Mutating a minibinder against a pyridoxamine 5'-phosphate oxidase-like protein

The target, a pyridoxamine 5'-phosphate oxidase-like protein from Propionibacteriales, or possibly one domain of it: MNAPIELSYDRCRELLSSAEVGRVALCTDSGPLIWPVNYSVVEDAIVFRTAPYSVLGARAWNSRLAFEVDRLDLERQQGWSVVATGDGEMIEDPDELAVIRTFRDPHPWAGGAARLLYVRLRWDGLTGRQLS

The starting binder, 74 residues long: HKSSLEEVRDDIREAYEEMGDAEELKRFLDESLARFREENPDEPEKAEYLAQIVRAMKVVVRLLAAEKEAAERQ

Co-folded model of the target and the binder:
Amino acid sequence: MNAPIELSYDRCRELLSSAEVGRVALCTDSGPLIWPVNYSVVEDAIVFRTAPYSVLGARAWNSRLAFEVDRLDLERQQGWSVVATGDGEMIEDPDELAVIRTFRDPHPWAGGAARLLYVRLRWDGLTGRQLS
Amino acid sequence: HKSSLEEVRDDIREAYEEMGDAEELKRFLDESLARFREENPDEPEKAEYLAQIVRAMKVVVRLLAAEKEAAERQ
């Protein structure tokens, strides 16, 4: 097994587009918090959904965010991870939301009806690692 | 009895999850924030946090109202 390698920017972008669930992190005055989210990639940004009254919903659109996604096959000792960083923003424009909801909607799980706040992370940093 | 931030947030969550009339919900949000500020003038950071929730809620309410109007025209 070879040591992990650094992924190119374009490879990170491809891998981001290949998955549907990741983790968003932000810092609070009580420390960091992490949430799993369904997401999509839209024009070099991560888009995810959350409930507007939740801690994530209240803070994400006015915070520096980190986002991570990975896929690991421990039996084959293969896999990759990608981390994106940037500022979060709330998507407020109804026309933009309509396009996202039609073509790039982060698909909800059970309880998805309450998660109607759309937040975007336009990344200014994107890094990745790959095993094998 | 003064309402705590947690009580107001829970009331807002319940109102949102029951999804009544959009204009009634917007008034409830504005009144809830105004009442919290009047009752808790010494808690500006909590009031700002609640204001952020109210702002995000209003965006979602607008989305749902637009979808309802479109569906009723079909």

The site combines target loops bearing Pro52, Tyr53, Trp61, Glu92, Ala114 and Leu116 with strand residues Met90 and Leu117 and helical residues including Ala58 and Arg101. The binder meets it with helices 1 and 3. All structures and outcomes here are computed, not measured: each effect comes from comparing predicted interfaces. Every variant is made from the baseline, the best design so far, and mutations always refer to the binder.

Variant 1. R55L is predicted to be very harmful. Arg55, on helix 3, lies against the target's Trp61 and Met90 and forms a salt bridge with its Glu92. With leucine, the binder cannot be placed reliably. Arginine probably suits this spot because it combines a long hydrocarbon stem with a charged tip, whereas leucine is shorter and neutral.

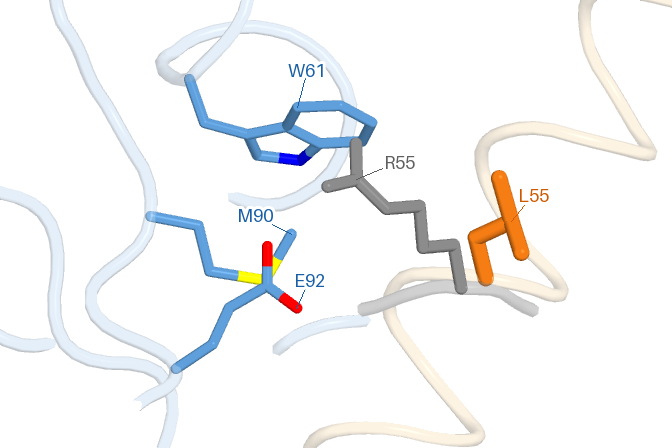
R55L overlaid on the earlier pose, with the old side chain gray, the new one orange, and target Trp61, Met90 and Glu92 blue. Only one of the repeated predictions is pictured each time, with dashes for its possible hydrogen bonds; the description keeps to bonds found in a majority of the models.

Variant 2. R9I+R13Y+Y16M+E67Y scores far below the baseline and yields no trustworthy pose. On helix 1, Arg9 grazed target Tyr53 and Arg13 rested on it, while Tyr16 covered target Pro52, Tyr53 and Ala114 and hydrogen-bonded to the Ala114 backbone. Glu67, on helix 3, paired with target Arg101. No single loss can be blamed.

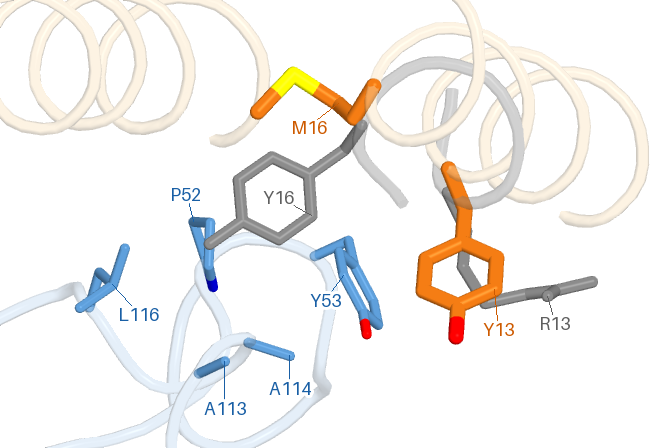
Y16M and R13Y overlaid on the earlier pose, near target Pro52, Tyr53 and Ala114.

Variant 3. E17Q is predicted to be harmless, though no improvement. Glu17, on helix 1, hydrogen-bonds to target Tyr53, whereas neutral glutamine only brushes it. That bond appears to contribute little, and the baseline keeps glutamate.

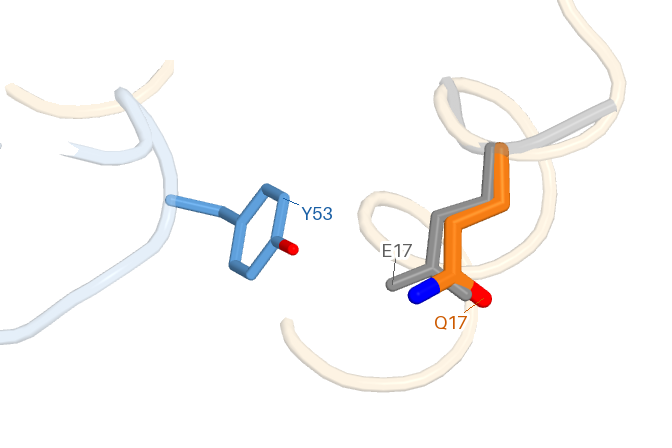
E17Q beside target Tyr53.

Variant 4. I53P+R55K is predicted to bind much more weakly. Ile53, on helix 3, contacts target Tyr53 and Ala58, and proline keeps only Ala58. Lys55 retains target Trp61 but loses Met90 and the Glu92 salt bridge. The binder's Tyr16 also loses its hydrogen bond. Proline may distort the helix and lysine may fall short, but the two effects cannot be separated.

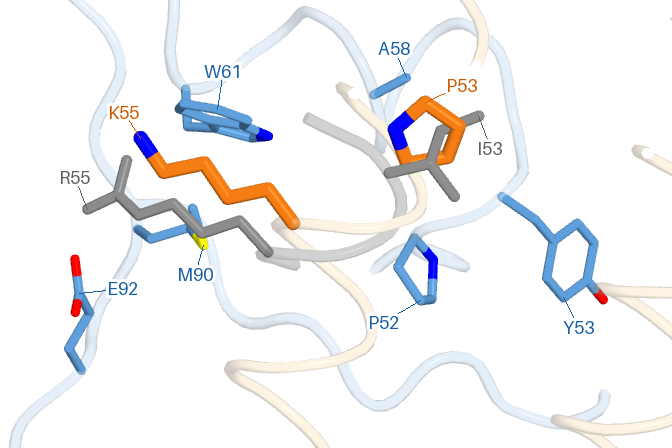
I53P and R55K with target Tyr53, Ala58, Trp61, Met90 and Glu92.

Variant 5. Q52H is computed to be favorable and becomes the baseline. Both glutamine and histidine at this helix 3 position lie against target Trp61, but a flat ring may fit the indole better than a flexible amide does. Farther along, the binder's Leu63 moves from target Arg101 to Pro94.

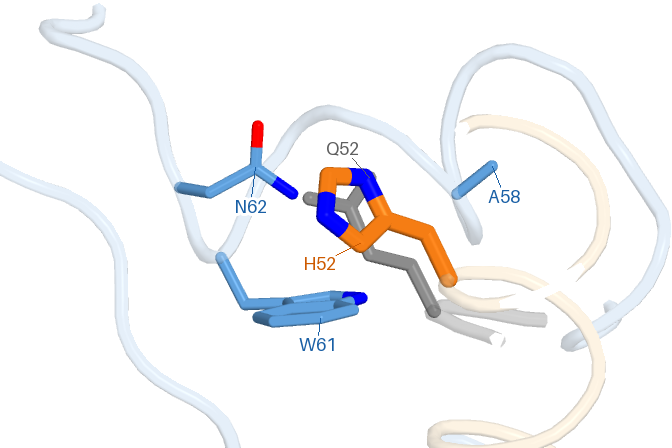
Q52H near target Ala58, Trp61 and Asn62.

Variant 6. I53T+A56V scores far below the new baseline, with no dependable pose. Ile53 had rested on target Tyr53, and Ala56, one helical turn on, sat against target Pro52 and Leu117. Threonine offers less nonpolar surface and valine needs more room. Either could matter, and both favor helices less than the residues they replace.

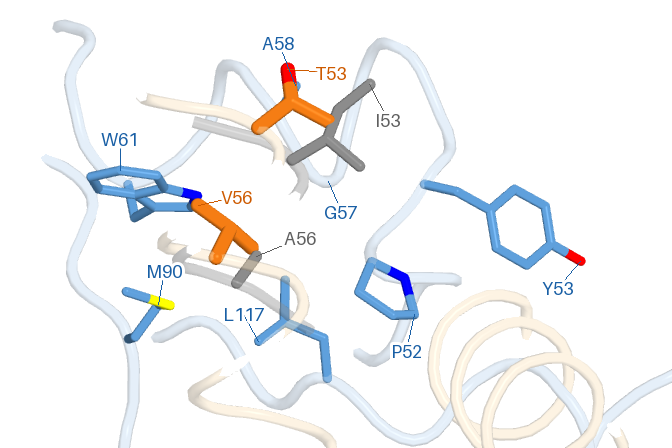
A56V and I53T overlaid on the earlier pose, near target Pro52, Tyr53 and Leu117.

Variant 7. R9F+E17T+R55V+A56E is computed to be strongly unfavorable, and the binder's position becomes uncertain. Arg9 and Glu17 had modest contacts around target Tyr53. Likelier causes are the removal of Arg55, costly by itself in variant 1, and a charge placed where Ala56 met the target's nonpolar Pro52 and Leu117.

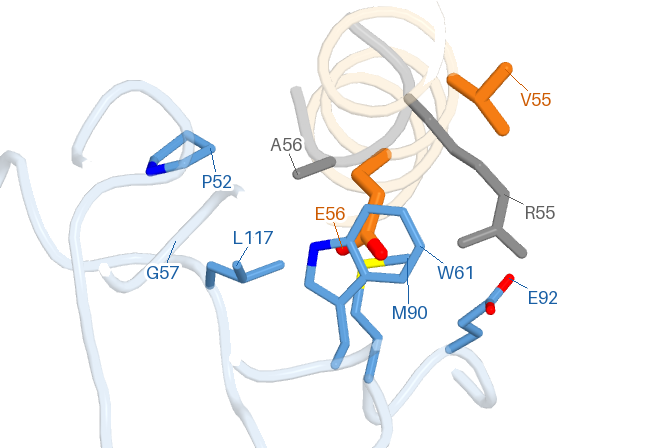
A56E and R55V overlaid on the earlier pose, near target Pro52, Trp61, Glu92 and Leu117.

Variant 8. V60D is predicted to bind far more weakly. Val60, on helix 3, nestles among target Pro52, Leu116 and Leu117. Aspartate abandons all three for a salt bridge with target Arg115, while binder Tyr16 loses target Ala114 and binder Leu64 loses target Leu116. The new ion pair apparently cannot repay the lost hydrophobic packing.

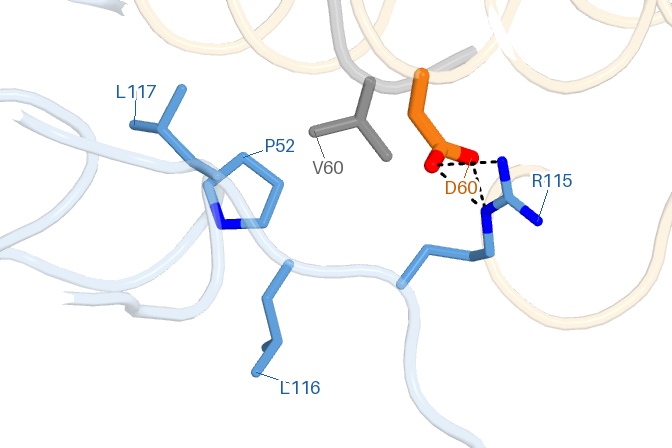
V60D with target Pro52, Arg115, Leu116 and Leu117.

Variant 9. M57R is predicted to be very harmful. Met57, on helix 3, leans on target Pro52, but arginine finds no lasting partner. Binder Ala56 also leaves that proline, and Tyr16 loses its hydrogen bond. New hydrogen bonds from binder Tyr49 and His52 do not compensate, suggesting that nonpolar cover over target Pro52 matters more.

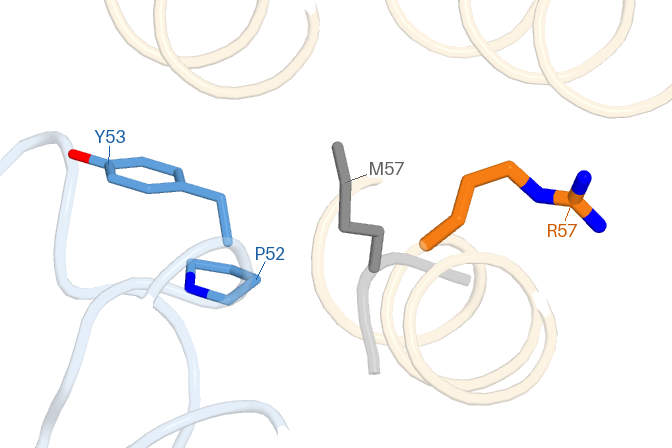
M57R near target Pro52 and Tyr53.

Variant 10. E17R+A56P+V60L+E67L falls far below the baseline, and no convincing pose emerges. Glu17 had bonded to target Tyr53 and Glu67 to target Arg101, while Ala56 and Val60 shared target Pro52 and Leu117. Proline in the middle of helix 3 is a plausible culprit, so this says little about leucine at 60.

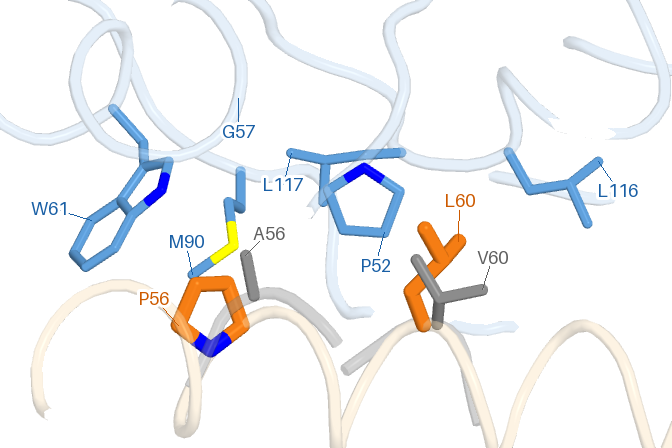
V60L and A56P overlaid on the earlier pose, near target Pro52, Leu116 and Leu117.

Variant 11. S3P+R13K is predicted to be helpful, and both mutations enter the baseline. Position 3, in the binder's opening loop, has no persistent target contact with either residue. Lys13 rests on target Tyr53 as arginine did. The contacts do not explain the gain.

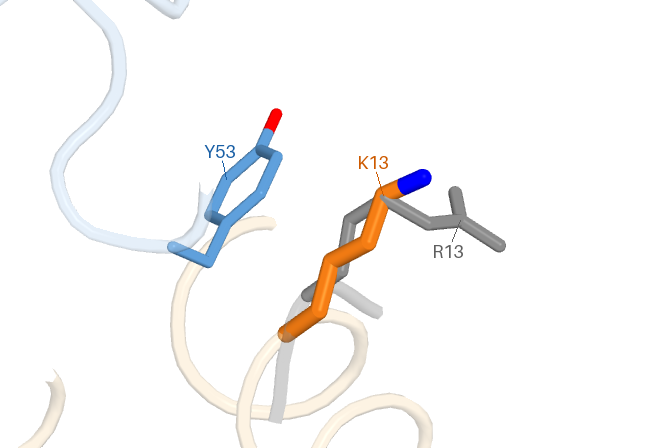
R13K beside target Tyr53.

Variant 12. I12L+K26E+N40H+E67R scores above the baseline and replaces it. Positions 12 (helix 1), 26 (helix 2) and 40 (a loop) make no regular target contact. Arg67 lies against target Arg101, putting like charges where there was a salt bridge, and binder Arg62 loses its bridge to target Glu92. Neither bridge seems essential. Arginines can stack, but the gain could equally arise within the binder.

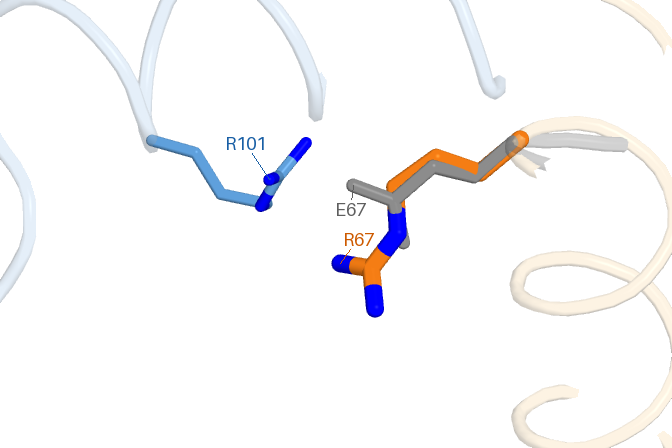
E67R beside target Arg101.

Variant 13. K13H+A56L+A66R+R67T is computed to be highly unfavorable, leaving no reliable pose. Lys13 had touched target Tyr53, while Ala66 and Arg67, late in helix 3, met target Pro94 and Arg101. Leucine may crowd the space Ala56 occupied against target Pro52 and Leu117, although any of the mutations could contribute.

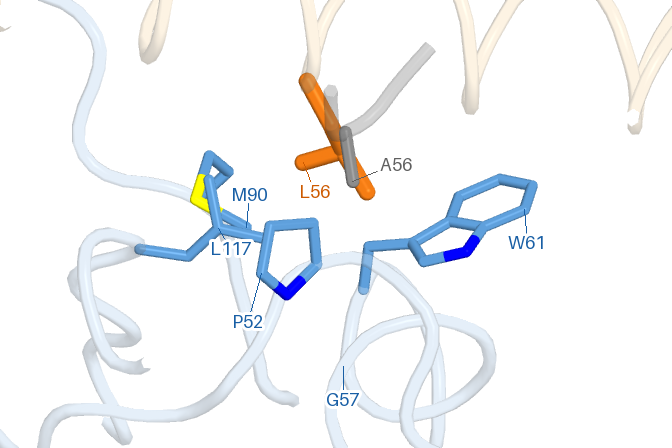
A56L near target Pro52, Trp61 and Leu117.

Variant 14. Y16K+R55Q is predicted to bind much more weakly, and its placement is uncertain. It removes the Tyr16 ring from target Pro52, Tyr53 and Ala114, along with the charge that paired Arg55 with target Glu92. Variant 1 makes the arginine loss a likely cause, leaving the tyrosine's share unknown.

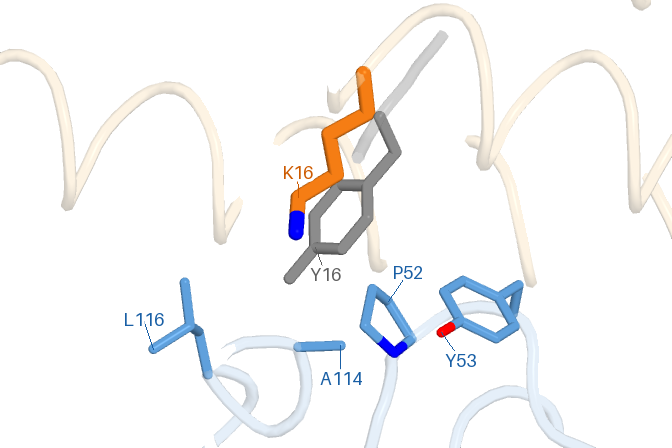
Y16K overlaid on the earlier pose, near target Pro52, Tyr53 and Ala114.

Variant 15. I53S scores below the baseline. Isoleucine fills space against target Tyr53 and Ala58, whereas small, polar serine only skims them and Pro52. Binder His52, Val60 and Leu64 pick up contacts without making up the difference. Nonpolar bulk seems useful at 53, consistent with variants 4 and 6.

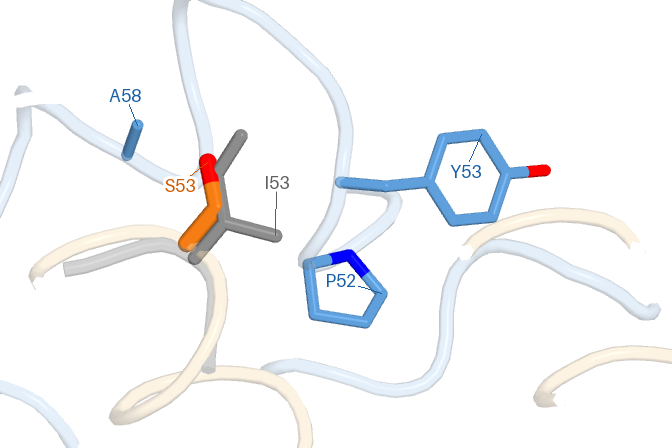
I53S with target Pro52, Tyr53 and Ala58.

Variant 16. R9F+K13L+Y16M+E43D scores level with the baseline and is not kept. Met16 makes no lasting contact, but Phe9, replacing an arginine that grazed target Tyr53, takes over Tyr16's partners and adds target Leu116. Leu13 shifts from target Tyr53 to Leu116, binder Leu5 and Glu6 reach Tyr53, and loop position 43 stays uninvolved. Binder Glu17 and His52 lose hydrogen bonds. Helix 1 appears to reposition so that another aromatic ring covers the same patch.

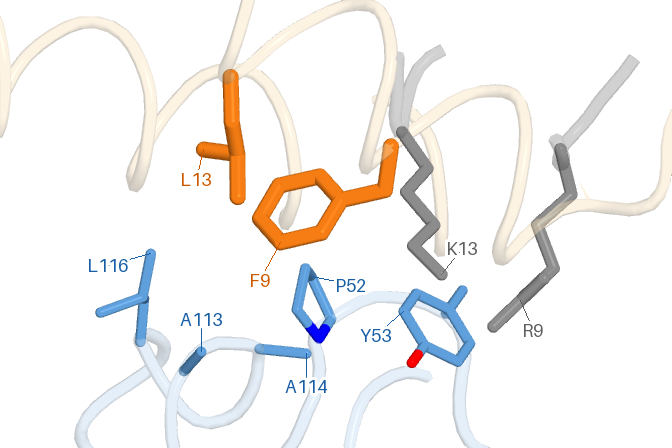
R9F and K13L near target Pro52, Tyr53, Ala114 and Leu116, with the old binder overlaid on the new pose.

Variant 17. R9K is computed to be neutral and is not adopted. Lysine, like arginine, only skims target Tyr53, and binder His52 loses some packing with target Asn62 at no evident cost. Exchanging positive residues at this edge seems to matter little.

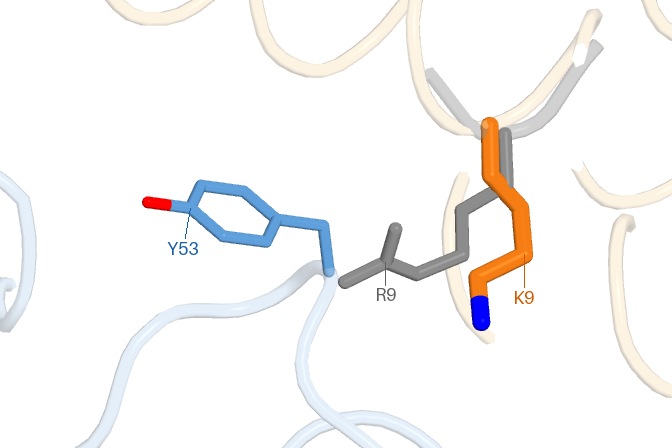
R9K beside target Tyr53.

The best design is variant 12, carrying S3P+I12L+R13K+K26E+N40H+Q52H+E67R. It scores far above the start, and its interface is predicted with confidence: HKPSLEEVRDDLKEAYEEMGDAEELERFLDESLARFREEHPDEPEKAEYLAHIVRAMKVVVRLLAARKEAAERQ

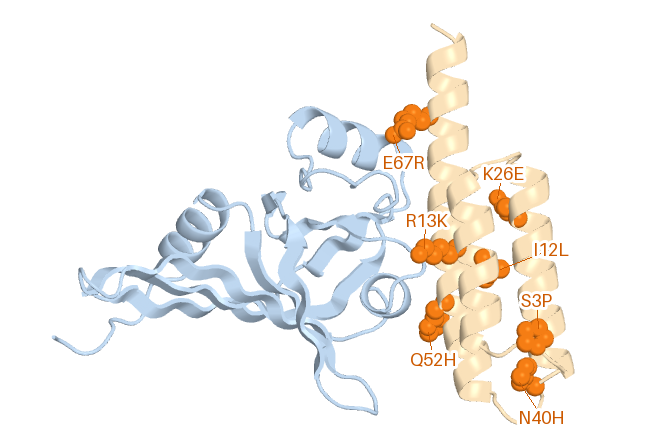
The final complex, with the target pale blue, the binder pale orange and side chains that differ from the start as orange spheres.

The predictions favor a nonpolar face on helix 3, with Ile53, Ala56, Met57 and Val60 covering the target's Pro52, Tyr53, Ala58, Leu116 and Leu117. Position 56 probably needs to stay small, though its replacements always came with other mutations. Beside this core, they favor Arg55 spanning target Trp61, Met90 and Glu92, and His52, which lies on target Trp61 and hydrogen-bonds to Asn62 in the final model. Helix 1 seems to need an aromatic ring over target Pro52, Tyr53 and Ala114, supplied by Tyr16 or, in a rearranged interface, Phe9.

Edge positions 9, 13, 17 and 67 accept some change. The predictions argue against charges at 57 or 60, a small polar residue at 53, replacing Arg55 and, less certainly, proline within helix 3. On this target, an added salt bridge or hydrogen bond is not expected to make up for lost hydrophobic packing.